# Nanobody substitutions against the adaptor ClpS

The target is ClpS from a Bacteroidota bacterium, an adaptor that delivers substrates to the ATP-dependent Clp protease. The site spans helices, strands and neighbouring loops, with a mix of hydrophobic and charged side chains.

Target sequence: MNADYINNPKMDEASSKRGGLNKFLILHNDDFHTFDYVVDALVEVCNHDSAQAEQCAYIAHYKGKCDIKKGRFDKLNVMKQELLEKELIVTIE

Starting nanobody sequence: QVQLQESGGGLVQAGGSLRLSCAASGSTFSIFLTGWYRQAPGKEREFVAGILRSGSTKYADSVKGRFTISRDNDTVYLQMNSLKPEDTAVYYCAAPTVELDGDSSATWYWGQGTQVTVSS

Modelled complex:
């Protein structure tokens, strides 16, 4: 069983949904990780300051998800892989 | 895609025990978190317990010390001891998945639910 999809055909579709060059990295609530764990991950991976990371963690918890970074796909994808290694639920949309 | 199937629910007297099972099939290698949730009539669904692939666990305060979550391969268990009437609910297992490469989506897979009824 192959764990990776090296050639993912959904890339063009996701790009069109955002209507431009930039995409968004989205953190989703998981009900598992503590507030502090999420904050530390955002500071480490996304270079957020503590106040920004706390706001994102709060929004993800209460609203279900939060845009945590805006940028080009290739830069966001590096952050996505690092956050997935920390077992957080993240997508690029 | 992933399919989740719960079993083990039923009717039990207060103070009793039940063990719920959540069997996962399909593309289960993408599951890194499995959670148990419950919903009583007229209430919002609430988190009960979760387990990571790494083995780390988390419990809602209302069940700490009474419930134990564990995993054996693709089956996650919820051992429920010292059951109270307040634990009566439909119990669901759920697991999120995310595609690793490219643009991605998050999909939450849910089981069908298993009824737990605790009589006084």
């Amino acid at each position: 069983m192959n764990a990776d999809y090296i050639n993912n055909p959904k890339m063009d579709e996701a790009s069109s949904k955002r209507g431009g060059l930039n995409k968004f990295l989205i953190l989703h609530n998981d009900d598992f990780h503590t507030f502090d764990y999420v904050v530390d991950a955002l500071v480490e991976v996304c270079n957020h300051d503590s106040a920004q990371a706390e706001q994102c963690a709060y929004i993800a918890h209460y609203k279900g998800k939060c845009d945590i970074k805006k940028g080009r796909f290739d830069k966001l994808n590096v952050m996505k892989q690092e956050l997935l290694e920390k077992e957080l639920i993240v997508t690029i949309e | 895609q992933v399919q989740l199937q719960e079993s083990g629910g039923g009717l039990v007297q207060a103070g009793g025990s039940l063990r719920l099972s959540c069997a996962a099939s399909g593309s289960t290698f993408s599951i890194f978190l499995t959670g148990w949730y419950r919903q009583a009539p007229g209430k919002e669904r609430e988190f009960v317990a979760g387990i990571l692939r790494s083995g780390s666990t988390k419990y809602a305060d209302s069940v700490k010390g009474r419930f134990t979550i564990s995993r054996d391969n693709d089956t996650v268990y919820l051992q429920m001891n010292s059951l109270k009437p307040e634990d009566t609910a439909v119990y669901y297992c759920a697991a999120p998945t995310v595609e690793l490469d490219g643009d991605s989506s998050a999909t939450w897979y849910w089981g069908q639910g298993t009824q737990v009824t605790v009589s006084s």

All structures and effects here come from a computational model and have not been checked by experiment. Numbering runs sequentially along each chain, without an antibody scheme. Substitutions are always in the nanobody, whose binding loops are CDR1, CDR2 and CDR3. Each mutant is built on the baseline, the best design so far, and replaces it only if predicted to improve on it.

## CDR3 along the target's strands and helices

What does Pro96→Val do in CDR3?

Prediction: Affinity falls. Proline rests against target Ile89, whereas valine finds no lasting partner, and binder Val98 loses its own contact with that isoleucine. The rigid ring may hold the loop in a shape that covers this hydrophobic spot.

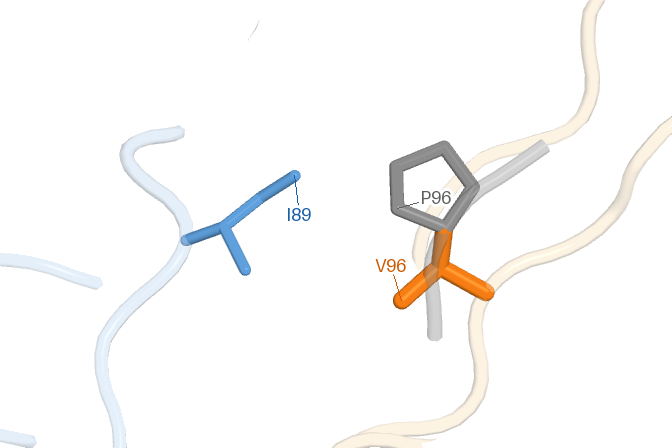
Pro96→Val beside target Ile89, with the old side chain gray, the new one orange and target residues blue. In every panel, a dashed line is a polar contact in that particular model; the description keeps to bonds found in a majority of the models.

How does Asp101→Glu affect the complex?

Prediction: Affinity is essentially unchanged, so the baseline stays. Both acids only graze target Lys80, and the longer side chain brings no salt bridge.

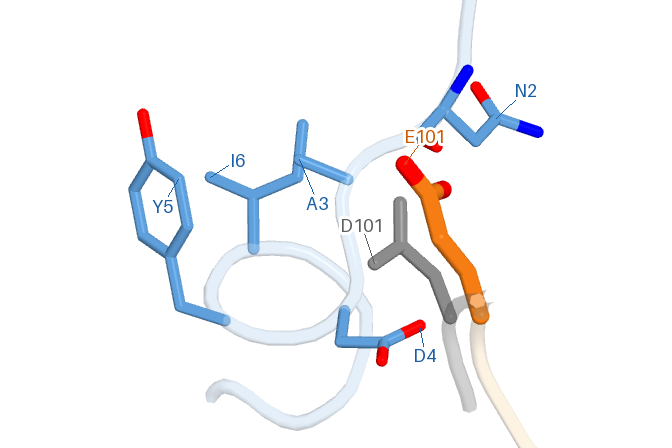
Asp101→Glu with target residues Asn2 through Ile6.

## CDR2 and CDR3 around target Phe32, Glu87 and Ile92

What follows from Leu52→Trp/Asp103→Tyr?

Prediction: The mutant is far less likely to bind, and the model cannot place it reliably. In the baseline, CDR2's Leu52 lies against target Phe32 and Glu87, while CDR3's Asp103 forms a salt bridge with target Lys23. Crowding at the first position or lost charge at the second could be responsible.

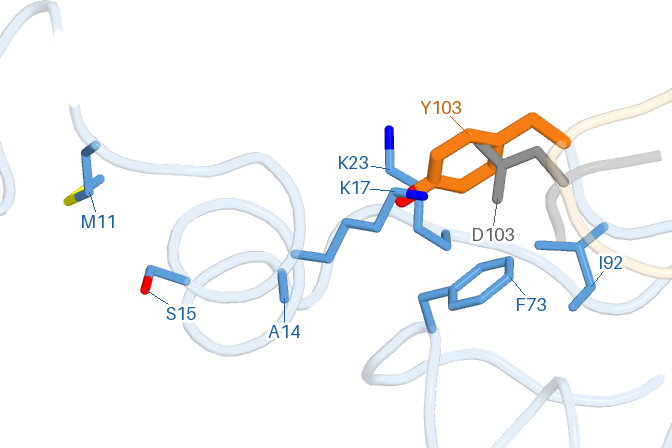
Asp103→Tyr near target Lys23, Phe73 and Ile92.

What about Leu52→Tyr/Ser56→Val, both in CDR2?

Prediction: Affinity drops sharply, with no dependable binding geometry. Ser56 only brushes target Phe32 in the baseline. The shared feature with the previous mutant is an aromatic ring at 52, which suggests limited room there, although valine may contribute.

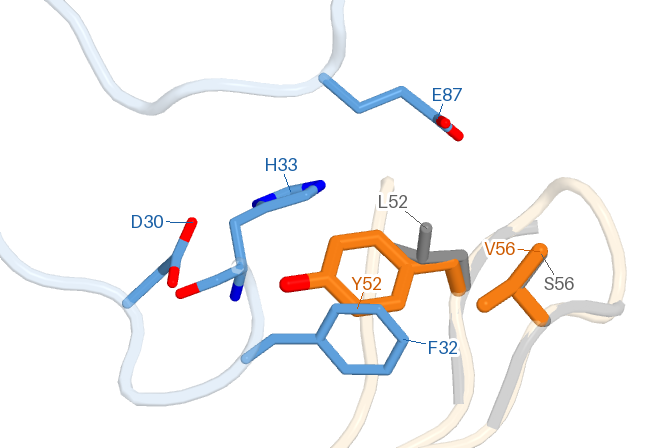
Leu52→Tyr/Ser56→Val, overlaid on the earlier design's pose, near target Phe32, His33 and Glu87.

How does Leu52→Ser/Ser104→Gly compare?

Prediction: Affinity rises, and this becomes the baseline. Ser52 keeps the contact with target Phe32 and adds a hydrogen bond to target Glu87, which leucine's side chain cannot make. Position 104 trades its hydrogen bond to target Lys80 for a backbone-to-backbone one with target Ile92. Binder Leu33 also gains target His33 and Ile89, though some contacts elsewhere are lost. Either substitution, or both, may supply the benefit.

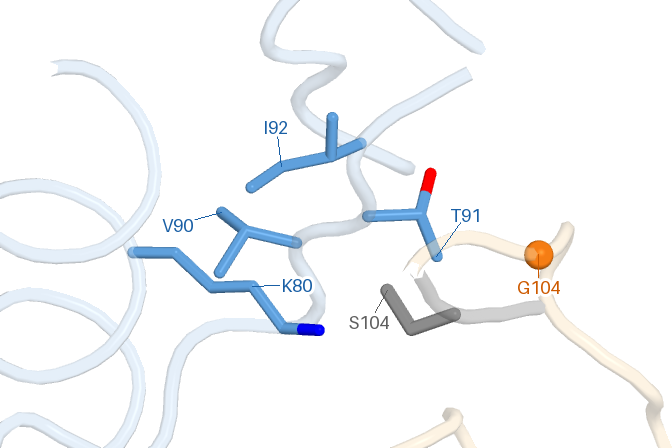
Ser104→Gly near target Lys80, Thr91 and Ile92.

What is the effect of Ser56→Arg?

Prediction: Arginine stabilizes the complex and is carried forward. Serine at this stage touches only target Phe32. Arginine keeps that contact, reaches target Tyr37, hydrogen-bonds to target His33 and forms a salt bridge with target Glu87. Its long stem and positive tip appear well matched to aromatic rings beside an acid.

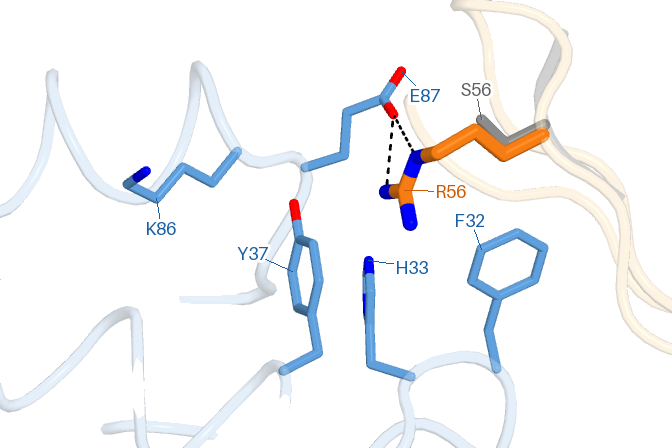
Ser56→Arg among target Phe32, His33, Tyr37 and Glu87.

What happens with Leu33→Val/Gly50→Phe/Val98→Trp/Gly104→Val?

Prediction: Binding becomes much less likely, and no trustworthy arrangement emerges. In the baseline, CDR1's Leu33 touches target Asp30, Phe32, His33 and Ile89, and CDR2's Gly50 skims target Phe32. Binder Val98 sits on target Leu84 and Thr91, and Gly104 pairs with the target Ile92 backbone. Shortening the leucine while enlarging the others plausibly spoils the fit, but no single cause is separable.

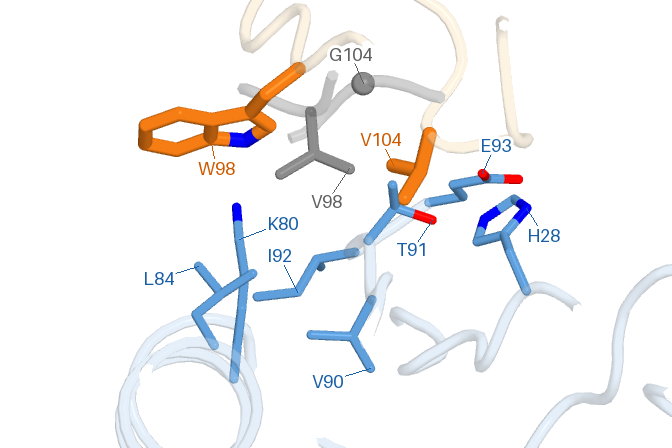
Val98→Trp/Gly104→Val, overlaid on the earlier design's pose, near target Leu84, Thr91 and Ile92.

Where does Ser52→Leu/Val98→Ile lead?

Prediction: Affinity is much lower. Ile98 touches target Leu84 and Thr91 just as valine does. Leu52 contacts target Phe32, His33 and Glu87 but gives up serine's hydrogen bond. Binder Arg53 loses its backbone bond to target Glu87, and binder Leu33 leaves target His33 and Ile89. This pattern points toward position 52 without clearing the isoleucine.

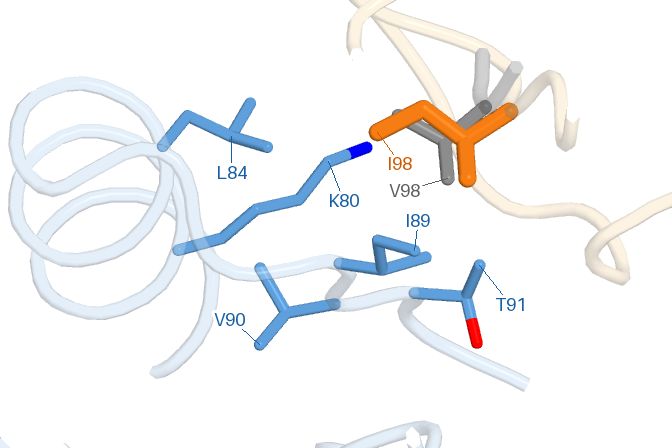
Val98→Ile near target Leu84, Ile89 and Thr91.

How does Ser52→Leu/Ser54→Gly/Gly104→Ser/Ala106→Leu fare?

Prediction: The complex is strongly destabilized. In CDR2, positions 52 and 54 lose their hydrogen bonds to target Glu87, and binder Leu33 sheds most of its contacts. CDR3 meanwhile gains: Ser104 bonds to target Lys80 as well as Ile92, and Leu106 adds target Ile89 to its contact with His28. Those additions apparently cannot offset the losses.

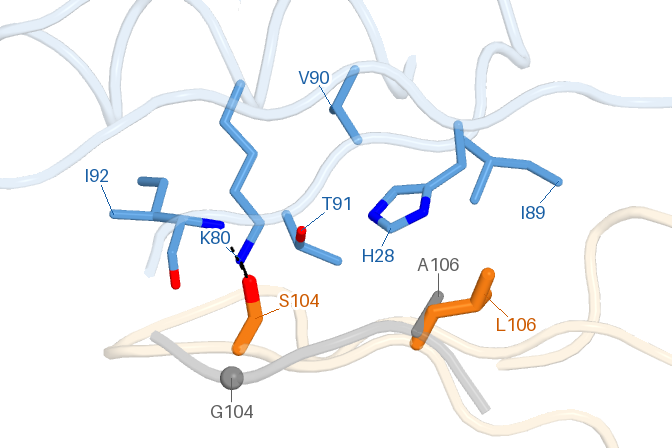
Gly104→Ser/Ala106→Leu near target His28, Lys80, Ile89 and Ile92.

What does Arg53→Phe/Lys58→Arg do in CDR2?

Prediction: Affinity falls steeply, and the nanobody's position is uncertain. In the baseline, Arg53 bonds to target Glu87 through its backbone, while Lys58 leans on target Phe32 and bonds to its backbone. Phenylalanine could keep the first interaction and arginine retains lysine's charge, so the contacts offer no clear explanation.

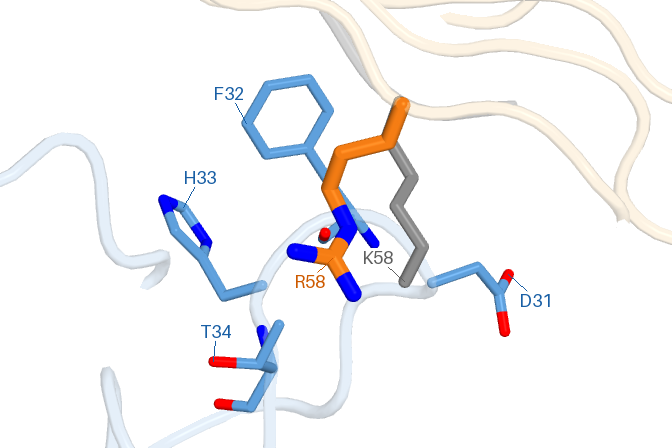
Lys58→Arg, overlaid on the earlier design's pose, near target Asp31, Phe32 and His33.

And Arg53→Gly/Gly104→Tyr?

Prediction: This mutant is much less likely to bind. Gly53 keeps the backbone bond to target Glu87, but Tyr104 loses the pairing with target Ile92 and scarcely meets the strand. Binder Gly102 also lets go of target Lys80, and binder Asp103 of target Ile92. The ring may push CDR3 away, though removing arginine could matter too.

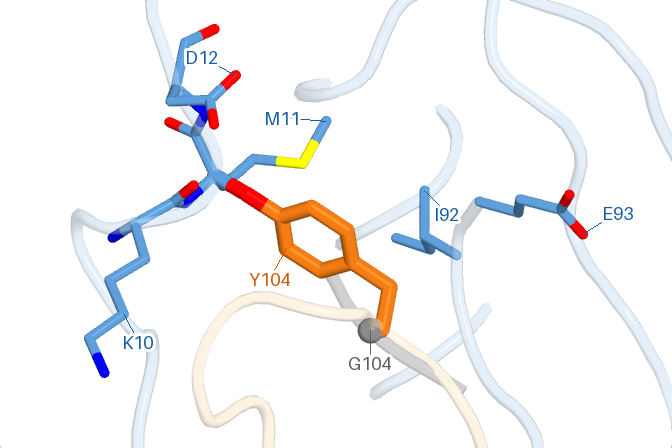
Gly104→Tyr, with the old binder overlaid on the new pose, near target Met11, Ile92 and Glu93.

What results from Gly50→Phe/Lys58→Leu/Asp103→Leu/Ala106→His?

Prediction: Affinity is far lower, and the model settles on no convincing complex. Leucines cannot reproduce the side-chain bonds from Lys58 to the target Phe32 backbone or from Asp103 to target Lys23. Rings also replace small residues beside target Phe32 and His28. Any of these changes might be responsible.

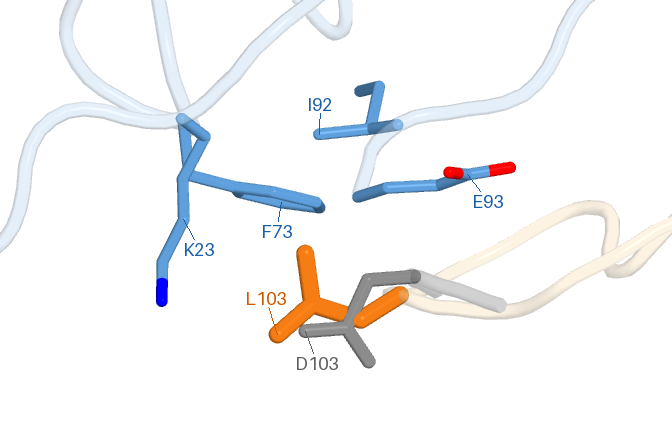
Asp103→Leu near target Lys23, Phe73 and Ile92.

## CDR1 and its neighbouring loops

What is the effect of Leu33→Met/Gly102→Phe?

Prediction: The pair greatly destabilizes the complex. Met33 keeps target Phe32 but loses target Asp30, His33 and Ile89, and binder Ser52 slips off target Phe32. In CDR3, Phe102 preserves glycine's backbone bond to target Lys80. The visible damage centres on position 33, hinting that leucine's branched shape matters.

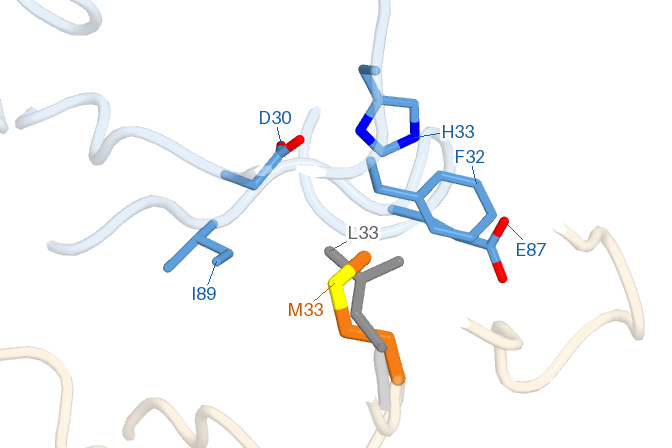
Leu33→Met among target Asp30, Phe32, His33 and Ile89.

What does Leu33→Arg do alone?

Prediction: Affinity falls heavily. Arginine keeps target Phe32, forms a salt bridge with target Asp30 and bonds to the target Glu87 backbone. However, it abandons target His33 and Ile89, and the binder's framework Tyr37 loses target Asp31. New polar bonds seem a poor trade for leucine's fit.

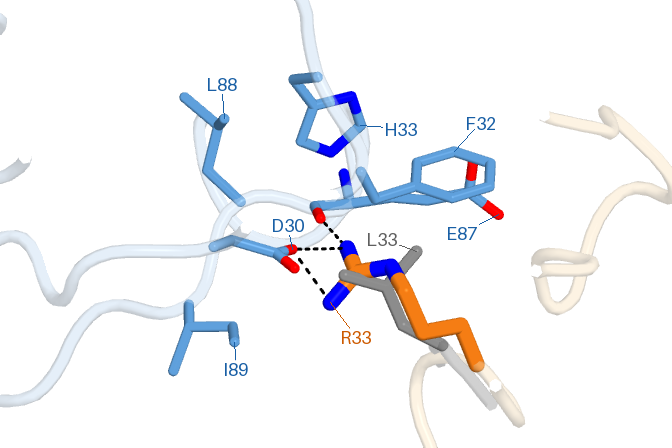
Leu33→Arg near target Asp30, Phe32, Glu87 and Ile89.

How does Ser30→Asn/Phe32→Arg/Leu100→Val/Asp103→Pro compare?

Prediction: Affinity is higher, and the whole set enters the baseline. In CDR1, position 30 makes no persistent contact either way, while Arg32 keeps phenylalanine's contacts with target Leu84 and Glu87 and adds a bond to the Leu84 backbone. In CDR3, Val100 retains its backbone bond to target Gln81, adds one to target Lys80 and touches target Leu84. Pro103 exchanges target Lys23 and Ile92 for Phe73. The salt bridge is thus dispensable here, but no substitution can be credited individually.

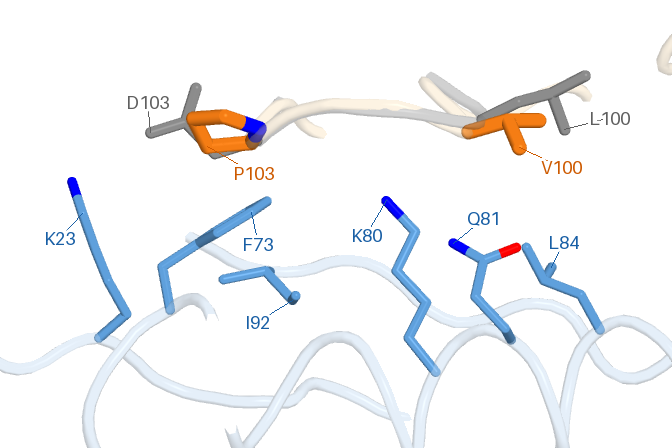
Leu100→Val/Asp103→Pro near target Phe73, Lys80, Gln81 and Leu84.

## The flanks of the site

What follows from Ser52→Gly/Lys58→Tyr/Ser105→Leu/Ala106→Val?

Prediction: Binding is less likely. Gly52 loses serine's hydrogen bond to target Glu87, CDR3's Leu105 loses the one to target Glu93, and binder Arg32 loses its bond to the target Leu84 backbone. Tyr58 trades lysine's bond to the target Phe32 backbone for bonds to target His33 and Glu87, and Val106 adds target Ile89. The losses apparently outweigh these gains.

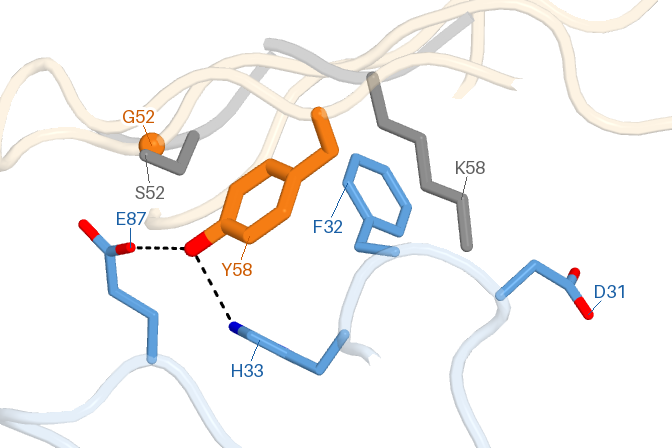
Lys58→Tyr/Ser52→Gly near target Phe32, His33 and Glu87.

How does Ser54→Lys/Pro103→Met affect the complex?

Prediction: Affinity holds about level, and the baseline stays. Lys54 keeps the backbone bond to target Glu87 but swaps serine's side-chain bond for a salt bridge and hydrogen bond with target Glu85. Met103 extends from target Phe73 to Lys23, Ile92 and Glu93. Ordering these flexible side chains may cost what their contacts provide.

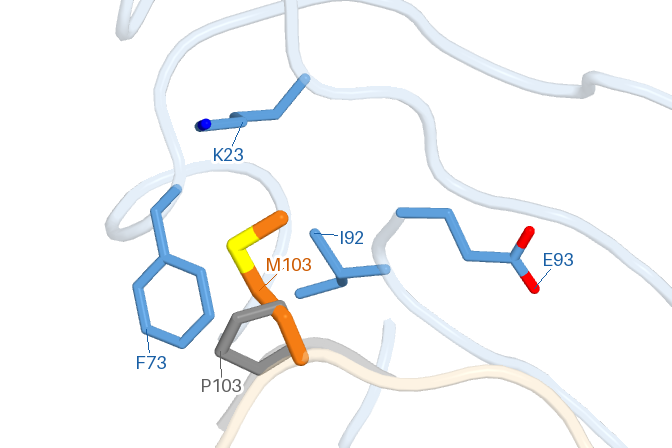
Pro103→Met near target Lys23, Phe73, Ile92 and Glu93.

## What ClpS asks of a binder

The best design carries Ser30→Asn/Phe32→Arg/Leu52→Ser/Ser56→Arg/Leu100→Val/Asp103→Pro/Ser104→Gly. Its modelled interface is confident, and its predicted affinity is far higher than the starting nanobody's.

Final sequence: QVQLQESGGGLVQAGGSLRLSCAASGSTFNIRLTGWYRQAPGKEREFVAGISRSGRTKYADSVKGRFTISRDNDTVYLQMNSLKPEDTAVYYCAAPTVEVDGPGSATWYWGQGTQVTVSS

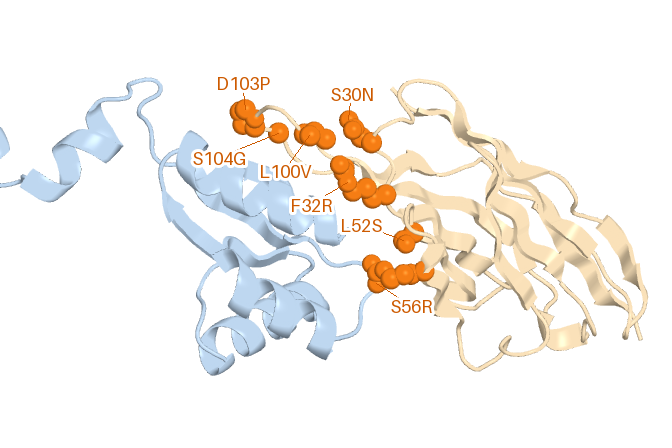
The whole final complex, with the target pale blue, the binder pale orange and side chains that differ from the start as orange spheres.

Around target Phe32 and Glu87, the predictions favor a small hydrogen-bonding serine at binder position 52, a long positive arginine at 56 and leucine at 33. The backbones of binder residues 53 and 54 also engage that glutamate. Binder Lys58 holds target Phe32, while framework Tyr37 and Phe47 meet target Asp31.

Across target Leu84 and Ile89, they favor compact hydrophobic CDR3 residues, namely Pro96, Val98 and Val100, supported by binder Arg32 and Trp108. The loop's backbone bonds to target Lys80, Gln81 and Ile92, with glycine at 104 and Ser105 reaching target Glu93. Binder positions 101, 54 and 103 appear to allow some variation.

The predictions argue against replacing binder Leu33 or Pro96. They also disfavor bulky residues at 50, 52 and 104, though these appear only alongside other substitutions. Added contacts seem to be of little use when they come at the expense of the existing fit.